Designing a minibinder against SpoVG

The starting design is a 90-residue minibinder whose three helices lie across strands and loops of the putative septation protein SpoVG.

Target sequence: MQITDVRIRKITSEGKMKAIVSVTFDNEFVVHDIKVIEGQNGLFIAMPSRKTPDGEFKDIAHPINTATREKIQSAILAEYEKVKNEEETKTETEE

Starting design: SNEDDEDIDNIIDRAIRRFRRYVRDTNKRRILRRNEEPFKEILRDFVREFIEENEEEEEVDEATLFSIALGYLQYLVDRAAREEEEEEEQ

In silico complex, binder last:
Amino acid sequence: MQITDVRIRKITSEGKMKAIVSVTFDNEFVVHDIKVIEGQNGLFIAMPSRKTPDGEFKDIAHPINTATREKIQSAILAEYEKVKNEEETKTETEE
Amino acid sequence: SNEDDEDIDNIIDRAIRRFRRYVRDTNKRRILRRNEEPFKEILRDFVREFIEENEEEEEVDEATLFSIALGYLQYLVDRAAREEEEEEEQ
């Protein structure tokens, strides 16, 4: 499984929610609404979830092993850092 | 308020239940079992702060809070697993 595109859909410089991203796998499948979150000691990702009619919560997509999680997370965080640096070098107005 | 704390605890309990359902790694299950209460405390504080931070900016629904709690739980377990691995190398 190859990560073939990462798109930063929204980015913020303040607060714990740093970005909302989409990830494309093998140029064939996309997962939307993955969030980049700042925890106490580093960034982590939150997979998209929904509330079911019976009041439960279900993640729509989820890596099931550490290697896959780290692969997805590393690709997302690399793109996040790149886009964040572009935003910081603008150093212009509101943000 | 006590209602907000109960809602946060409910979200955290559901995140833990979800983790146990999907995570097959015996070592990660053991780490959660041994650290459940301290991890719950960390999650509780984080979710509370997240809610307060976003009160007036964006709607933060329960599904989003669930996803954040589950994601942070996975991060804590993964970090603890790496720390154990490093200790074994010494």

Binder helix 1 faces target E56 to H62, helix 2 covers target K16, and helix 3 runs from target F57 past I37 to F44. All structures and outcomes here are computed predictions, with no experiment behind them. Each round mutates the best binder so far, called the reference.

Problem 1. What does Y22R+E59D+Q74R do?

Solution. It is computed to be favorable and becomes the reference. Binder Y22 only rests against target H62, whereas R22 also hydrogen-bonds to it and forms a salt bridge with target D59. The binder's own D59 grazes target K10, and R74 stays against target R69 despite their like charges. R22 plausibly helps most, but its effect is not isolated.

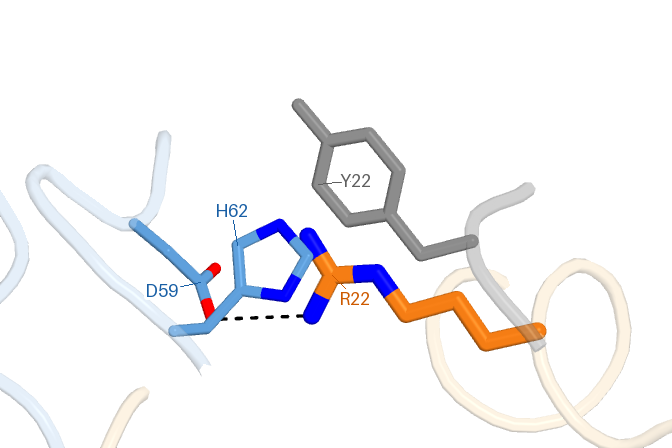
Y22R beside target D59 and H62, with the old side chain gray, the new one orange and target residues blue. Throughout, dashed lines are the polar contacts of just the one model drawn; the text follows the consensus of the predictions, so the two can differ.

Problem 2. How does F46Y+F66Y+R79K fare?

Solution. A much weaker binder is expected. Binder F46 nestles among target K16, I37, E38, G39 and F44; Y46 keeps only K16 and a hydrogen bond to the E38 backbone, suggesting that the hydroxyl displaces the ring. Binder Y66 touches target S49 as well as F57, while K79 nearly loses target N41.

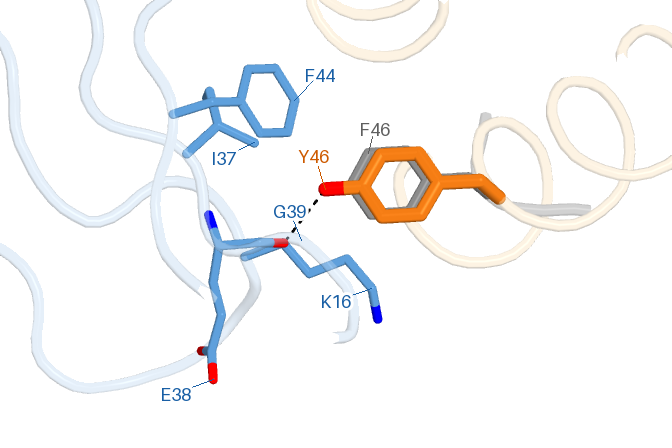
F46Y among target K16, I37, E38, G39 and F44.

Problem 3. What follows from R18N+E53Y+R74K+Y75A?

Solution. The set is computed to be highly unfavorable. No reliable complex emerges, so only the old contacts offer clues. Binder R18 pairs with target D59, E53 with target K16, and Y75 lies on target F44. Giving up these dispersed anchors together may be too costly.

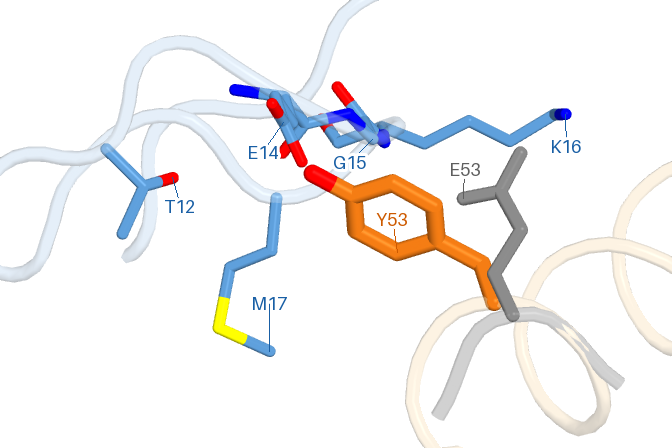
E53Y near target G15, K16 and M17, with the variant overlaid on the reference pose.

Problem 4. What about E49I+Y72E+R74Y+Y75H?

Solution. This variant is expected to bind much more weakly. Binder I49 cannot keep the salt bridge to target K16, while Y74 stays against target R69. Binder E72 and H75 still touch target F44 but lose the tyrosines' hydrogen bonds to the target backbone at Q40 to G42, probably loosening the hold on that turn.

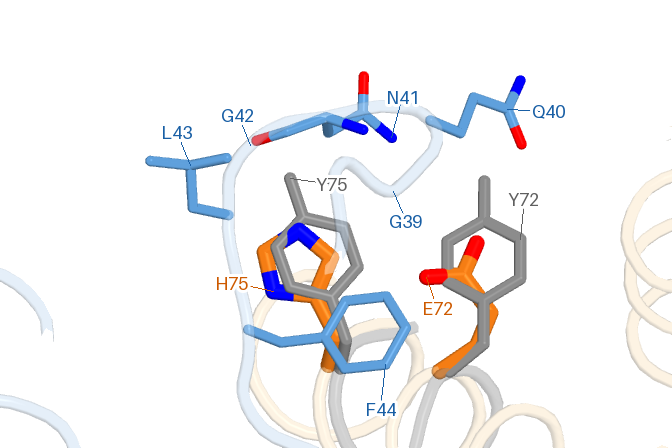
Y75H+Y72E beside target G39 through F44.

Problem 5. How does F46E+I68L compare?

Solution. It is computed to be strongly unfavorable, and its placement is uncertain. In the reference, binder F46 and I68 both touch target I37. A carboxylate probably suits that hydrophobic surface poorly, although leucine's different branching may also matter.

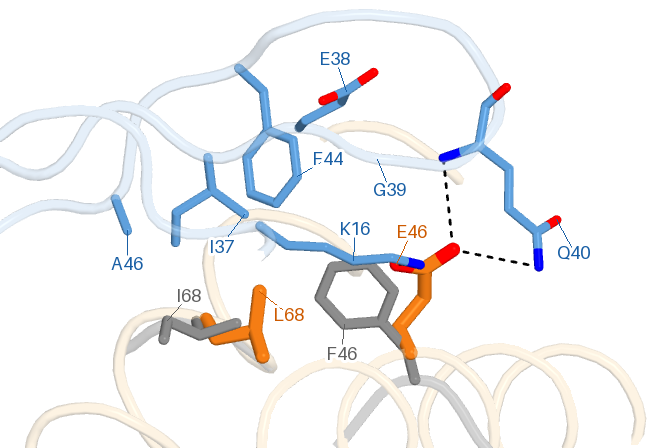
F46E+I68L near target K16, I37 and F44.

Problem 6. What is the effect of F66P+Y75K?

Solution. Much weaker binding is expected, with no dependable pose. The binder rings that cover target F57 and F44 are removed, and proline, lacking a backbone amide hydrogen, may also distort helix 3.

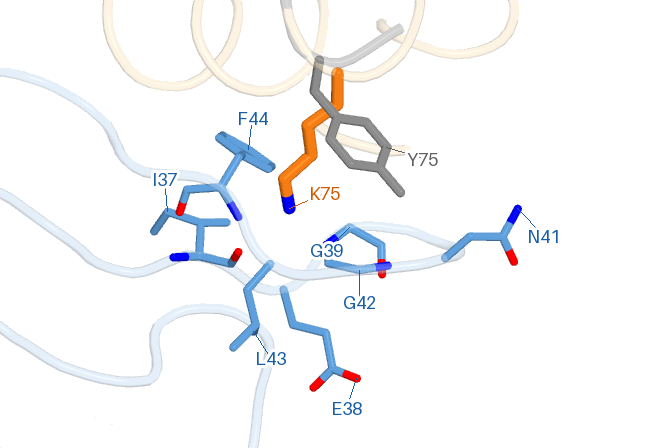
Y75K near target N41, G42 and F44, superimposed on the reference pose.

Problem 7. Where does R14Q+V47I lead?

Solution. The pair is computed to be favorable and is carried forward. Binder Q14 gives up arginine's salt bridge with target E56, but lies against E56 and F57 and hydrogen-bonds to the target backbone at G55 and F57. A shorter, neutral amide seems to suit this strand. Binder I47 makes no lasting target contact, though it might act indirectly, since I68 now reaches target F44.

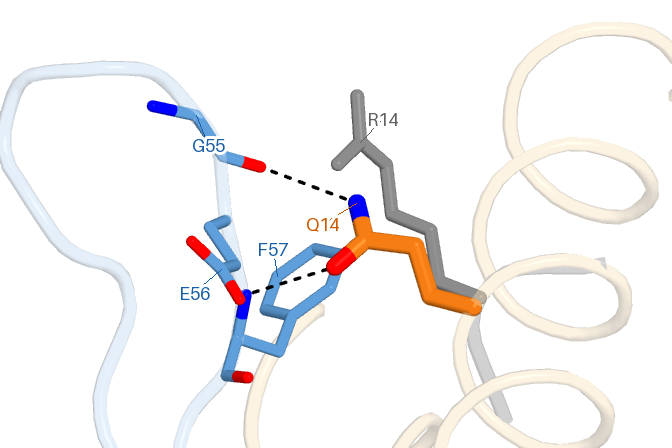
R14Q beside target G55, E56 and F57.

Problem 8. What happens with R22L+I68V+L70P+Y72V?

Solution. The result is expected to be a far weaker binder. Binder L22 loses target D59 and H62, V68 loses target F44, and V72 keeps F44 but lets go of target G39 and Q40. Proline at binder position 70 may additionally bend helix 3.

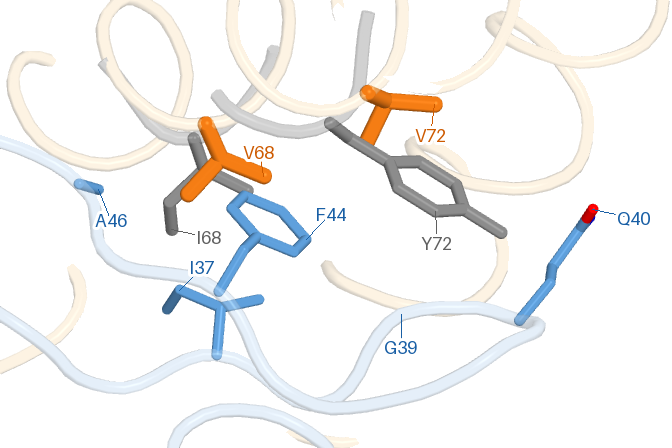
I68V+Y72V near target I37, G39, Q40 and F44.

Problem 9. How does R22T+A63D+T64D turn out?

Solution. It is computed to be unfavorable. Binder D63 gains a hydrogen bond to the backbone of target K51, and D64 turns simple contact with target K35 into a salt bridge. However, T22 abandons target D59 and H62. That loss, or the cost of stripping water from the new charges, may outweigh the gains.

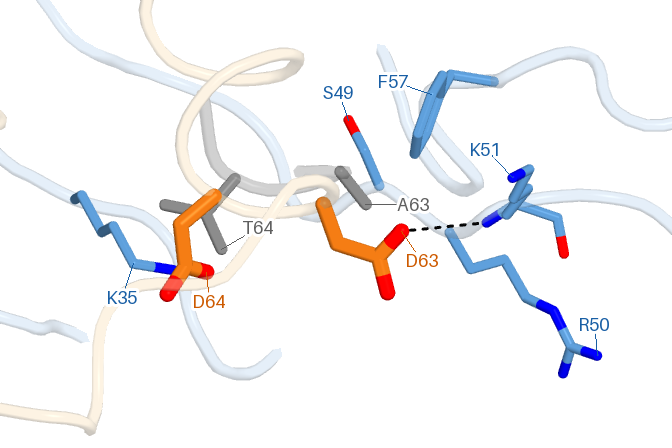
A63D+T64D near target K35, S49, R50, K51 and F57.

Problem 10. What should we expect of F66V+S67K?

Solution. We should expect a much weaker binder, one that cannot be placed with confidence. In the reference, binder S67 fits against target A46 and hydrogen-bonds to the M47 backbone. Lysine may be too long for that space, while V66 offers less surface to target F57.

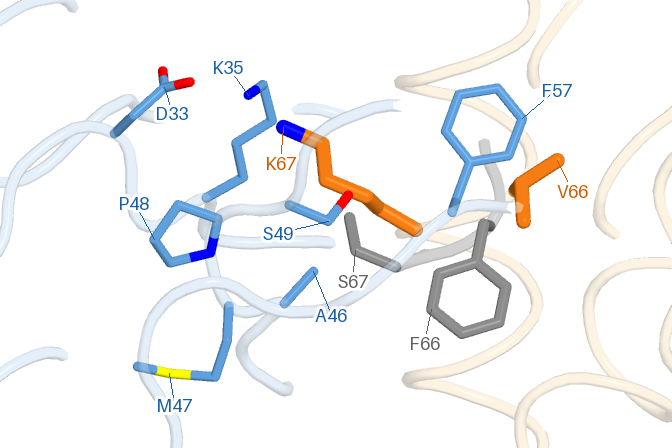
S67K+F66V near target A46, M47, S49 and F57.

Problem 11. And R18A+I68V?

Solution. These mutations are computed to be unfavorable. Binder A18 loses the salt bridge to target D59 and the hydrogen bond to the target F57 backbone. Since V68 still touches target I37 and F44, the missing arginine is the likelier cause.

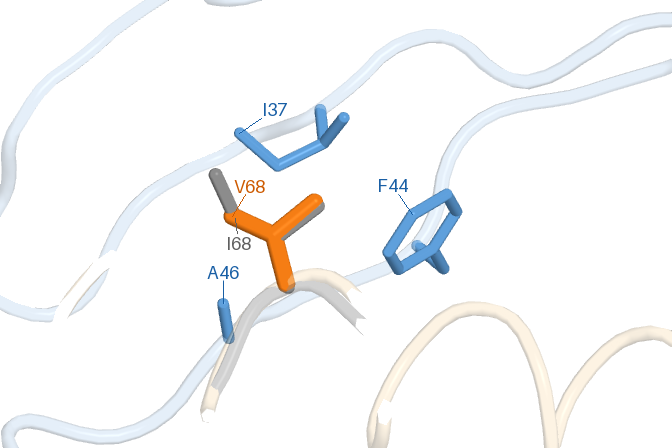
I68V beside target I37, F44 and A46.

Problem 12. What comes of F50W+F66V+I68E?

Solution. Binding is expected to be far weaker, and no trustworthy pose appears. Judging from the reference, binder E68 would bring charge to hydrophobic target I37 and F44, W50 might crowd target K16 and M17, and V66 takes a ring away from target F57.

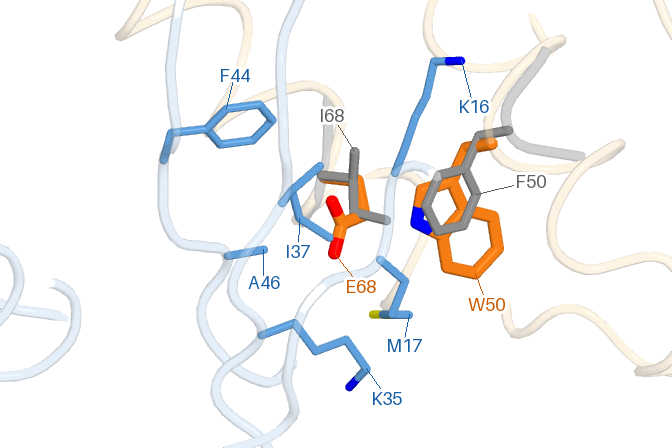
I68E+F50W near target K16, M17, I37 and F44, overlaid on the reference pose.

Problem 13. How does the design respond to F50Y+S67Y+R74E?

Solution. The change is computed to be very unfavorable. Binder Y67 touches target S49 instead of A46 and M47, again suggesting little room at this position. Binder Y50 loses target I37, and E74, despite its complementary charge, only brushes target R69.

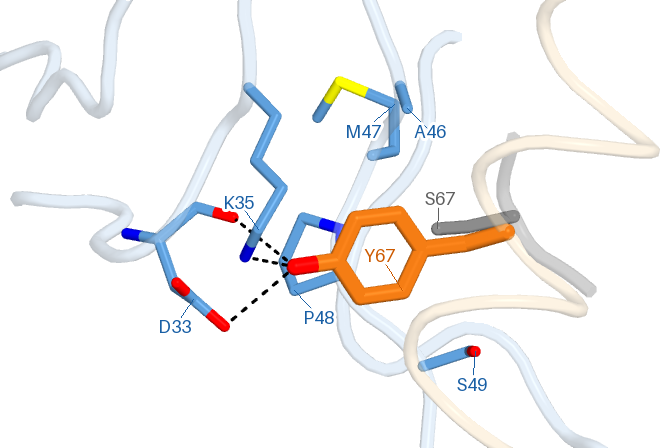
S67Y near target A46, M47, P48 and S49.

Problem 14. What does F50L+E57D+L65A+Y75F bring?

Solution. It is expected to give a stronger binder, which becomes the reference. Binder F75 lies against target N41, G42 and F44 without tyrosine's hydrogen bonds, so the ring appears to matter more than the hydroxyl. Binder L50 retains only target K16, and A65 stays off the interface. In the binder's loop, D57 forms a salt bridge with target K10, which E57 only grazes, while binder D59 and V60 reach target I20 and M17. A better-seated loop could explain the gain, but no single mutation can be credited.

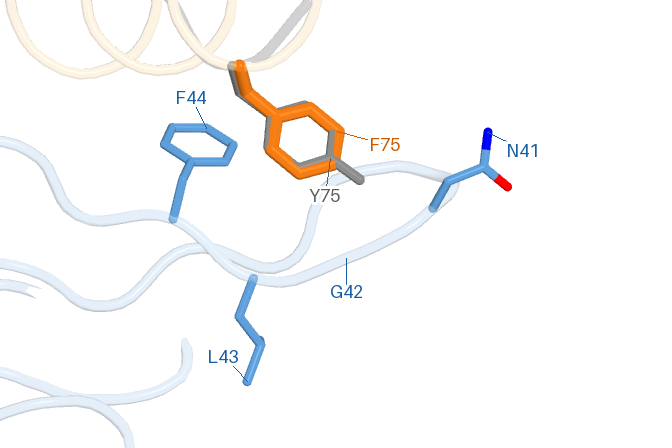
Y75F beside target N41 through F44.

Problem 15. What results from E49R+E62M+F66L?

Solution. A far weaker binder is expected. Binder positions 49 and 62 lose their salt bridges to target K16 and K51, and R49 brings positive charge near a lysine. Binder M62 and L66 still touch target F57, so lost charge pairing is a plausible cause, alongside the missing ring.

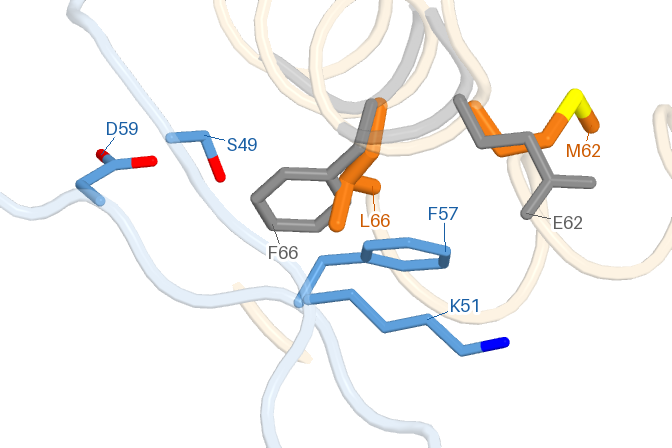
F66L+E62M near target S49, K51, F57 and D59.

Problem 16. How does E41R+D45N+E49D compare?

Solution. It is computed to be roughly neutral, and the reference stays. Binder positions 41 and 45 have no persistent target contact before or after. The shorter D49 loses the salt bridge to target K16, suggesting that this bridge is dispensable and does not alone explain the previous round.

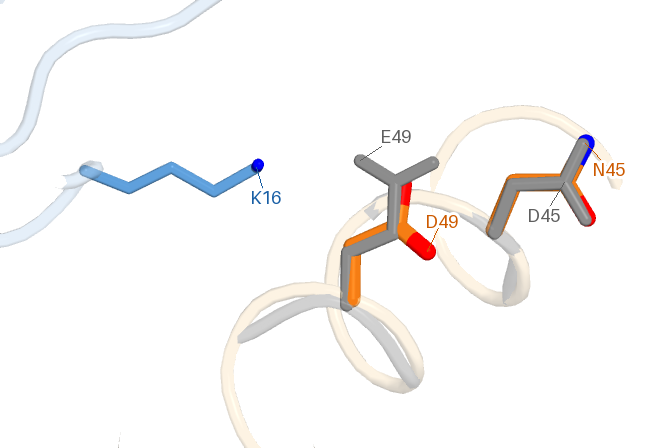
E49D+D45N with target K16.

The best design comes from round 14 and is expected to be a much stronger binder than the start. It carries R14Q+Y22R+V47I+F50L+E57D+E59D+L65A+Q74R+Y75F, and its interface is predicted with confidence.

Final design: SNEDDEDIDNIIDQAIRRFRRRVRDTNKRRILRRNEEPFKEILRDFIRELIEENEEDEDVDEATAFSIALGYLRFLVDRAAREEEEEEEQ

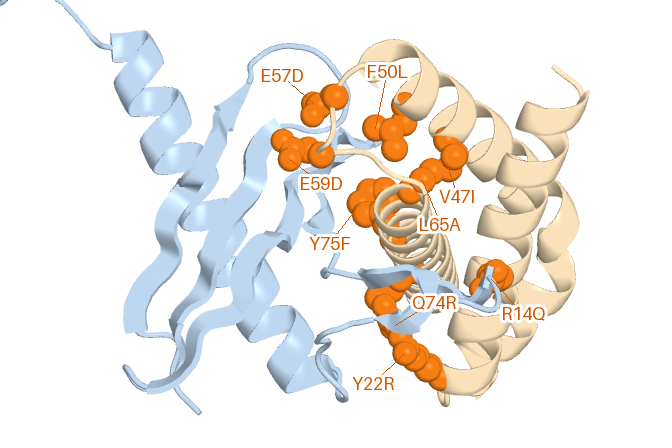
The final complex, with the target pale blue, the binder pale orange and side chains that differ from the start as orange spheres.

What does SpoVG want from a binder? Because mutations come in groups, the answer for each position is an inference. The predictions favor hydrophobic cover for the target's I37 to F44 stretch from binder F46, I68, Y72 and F75, with another ring, binder F66, against target F57. Between these patches, they favor a small residue, binder S67, against the target backbone.

Around this core, they favor glutamine at binder position 14 for backbone hydrogen bonds, arginines at 18 and 22 facing target D59, and acids at binder 53, 57, 59 and 62 facing target K16, K10 and K51. They disfavor designs that put charge on the hydrophobic patch, bulk at 67 or proline in helix 3, and those that remove the core rings or the arginines at 18 and 22.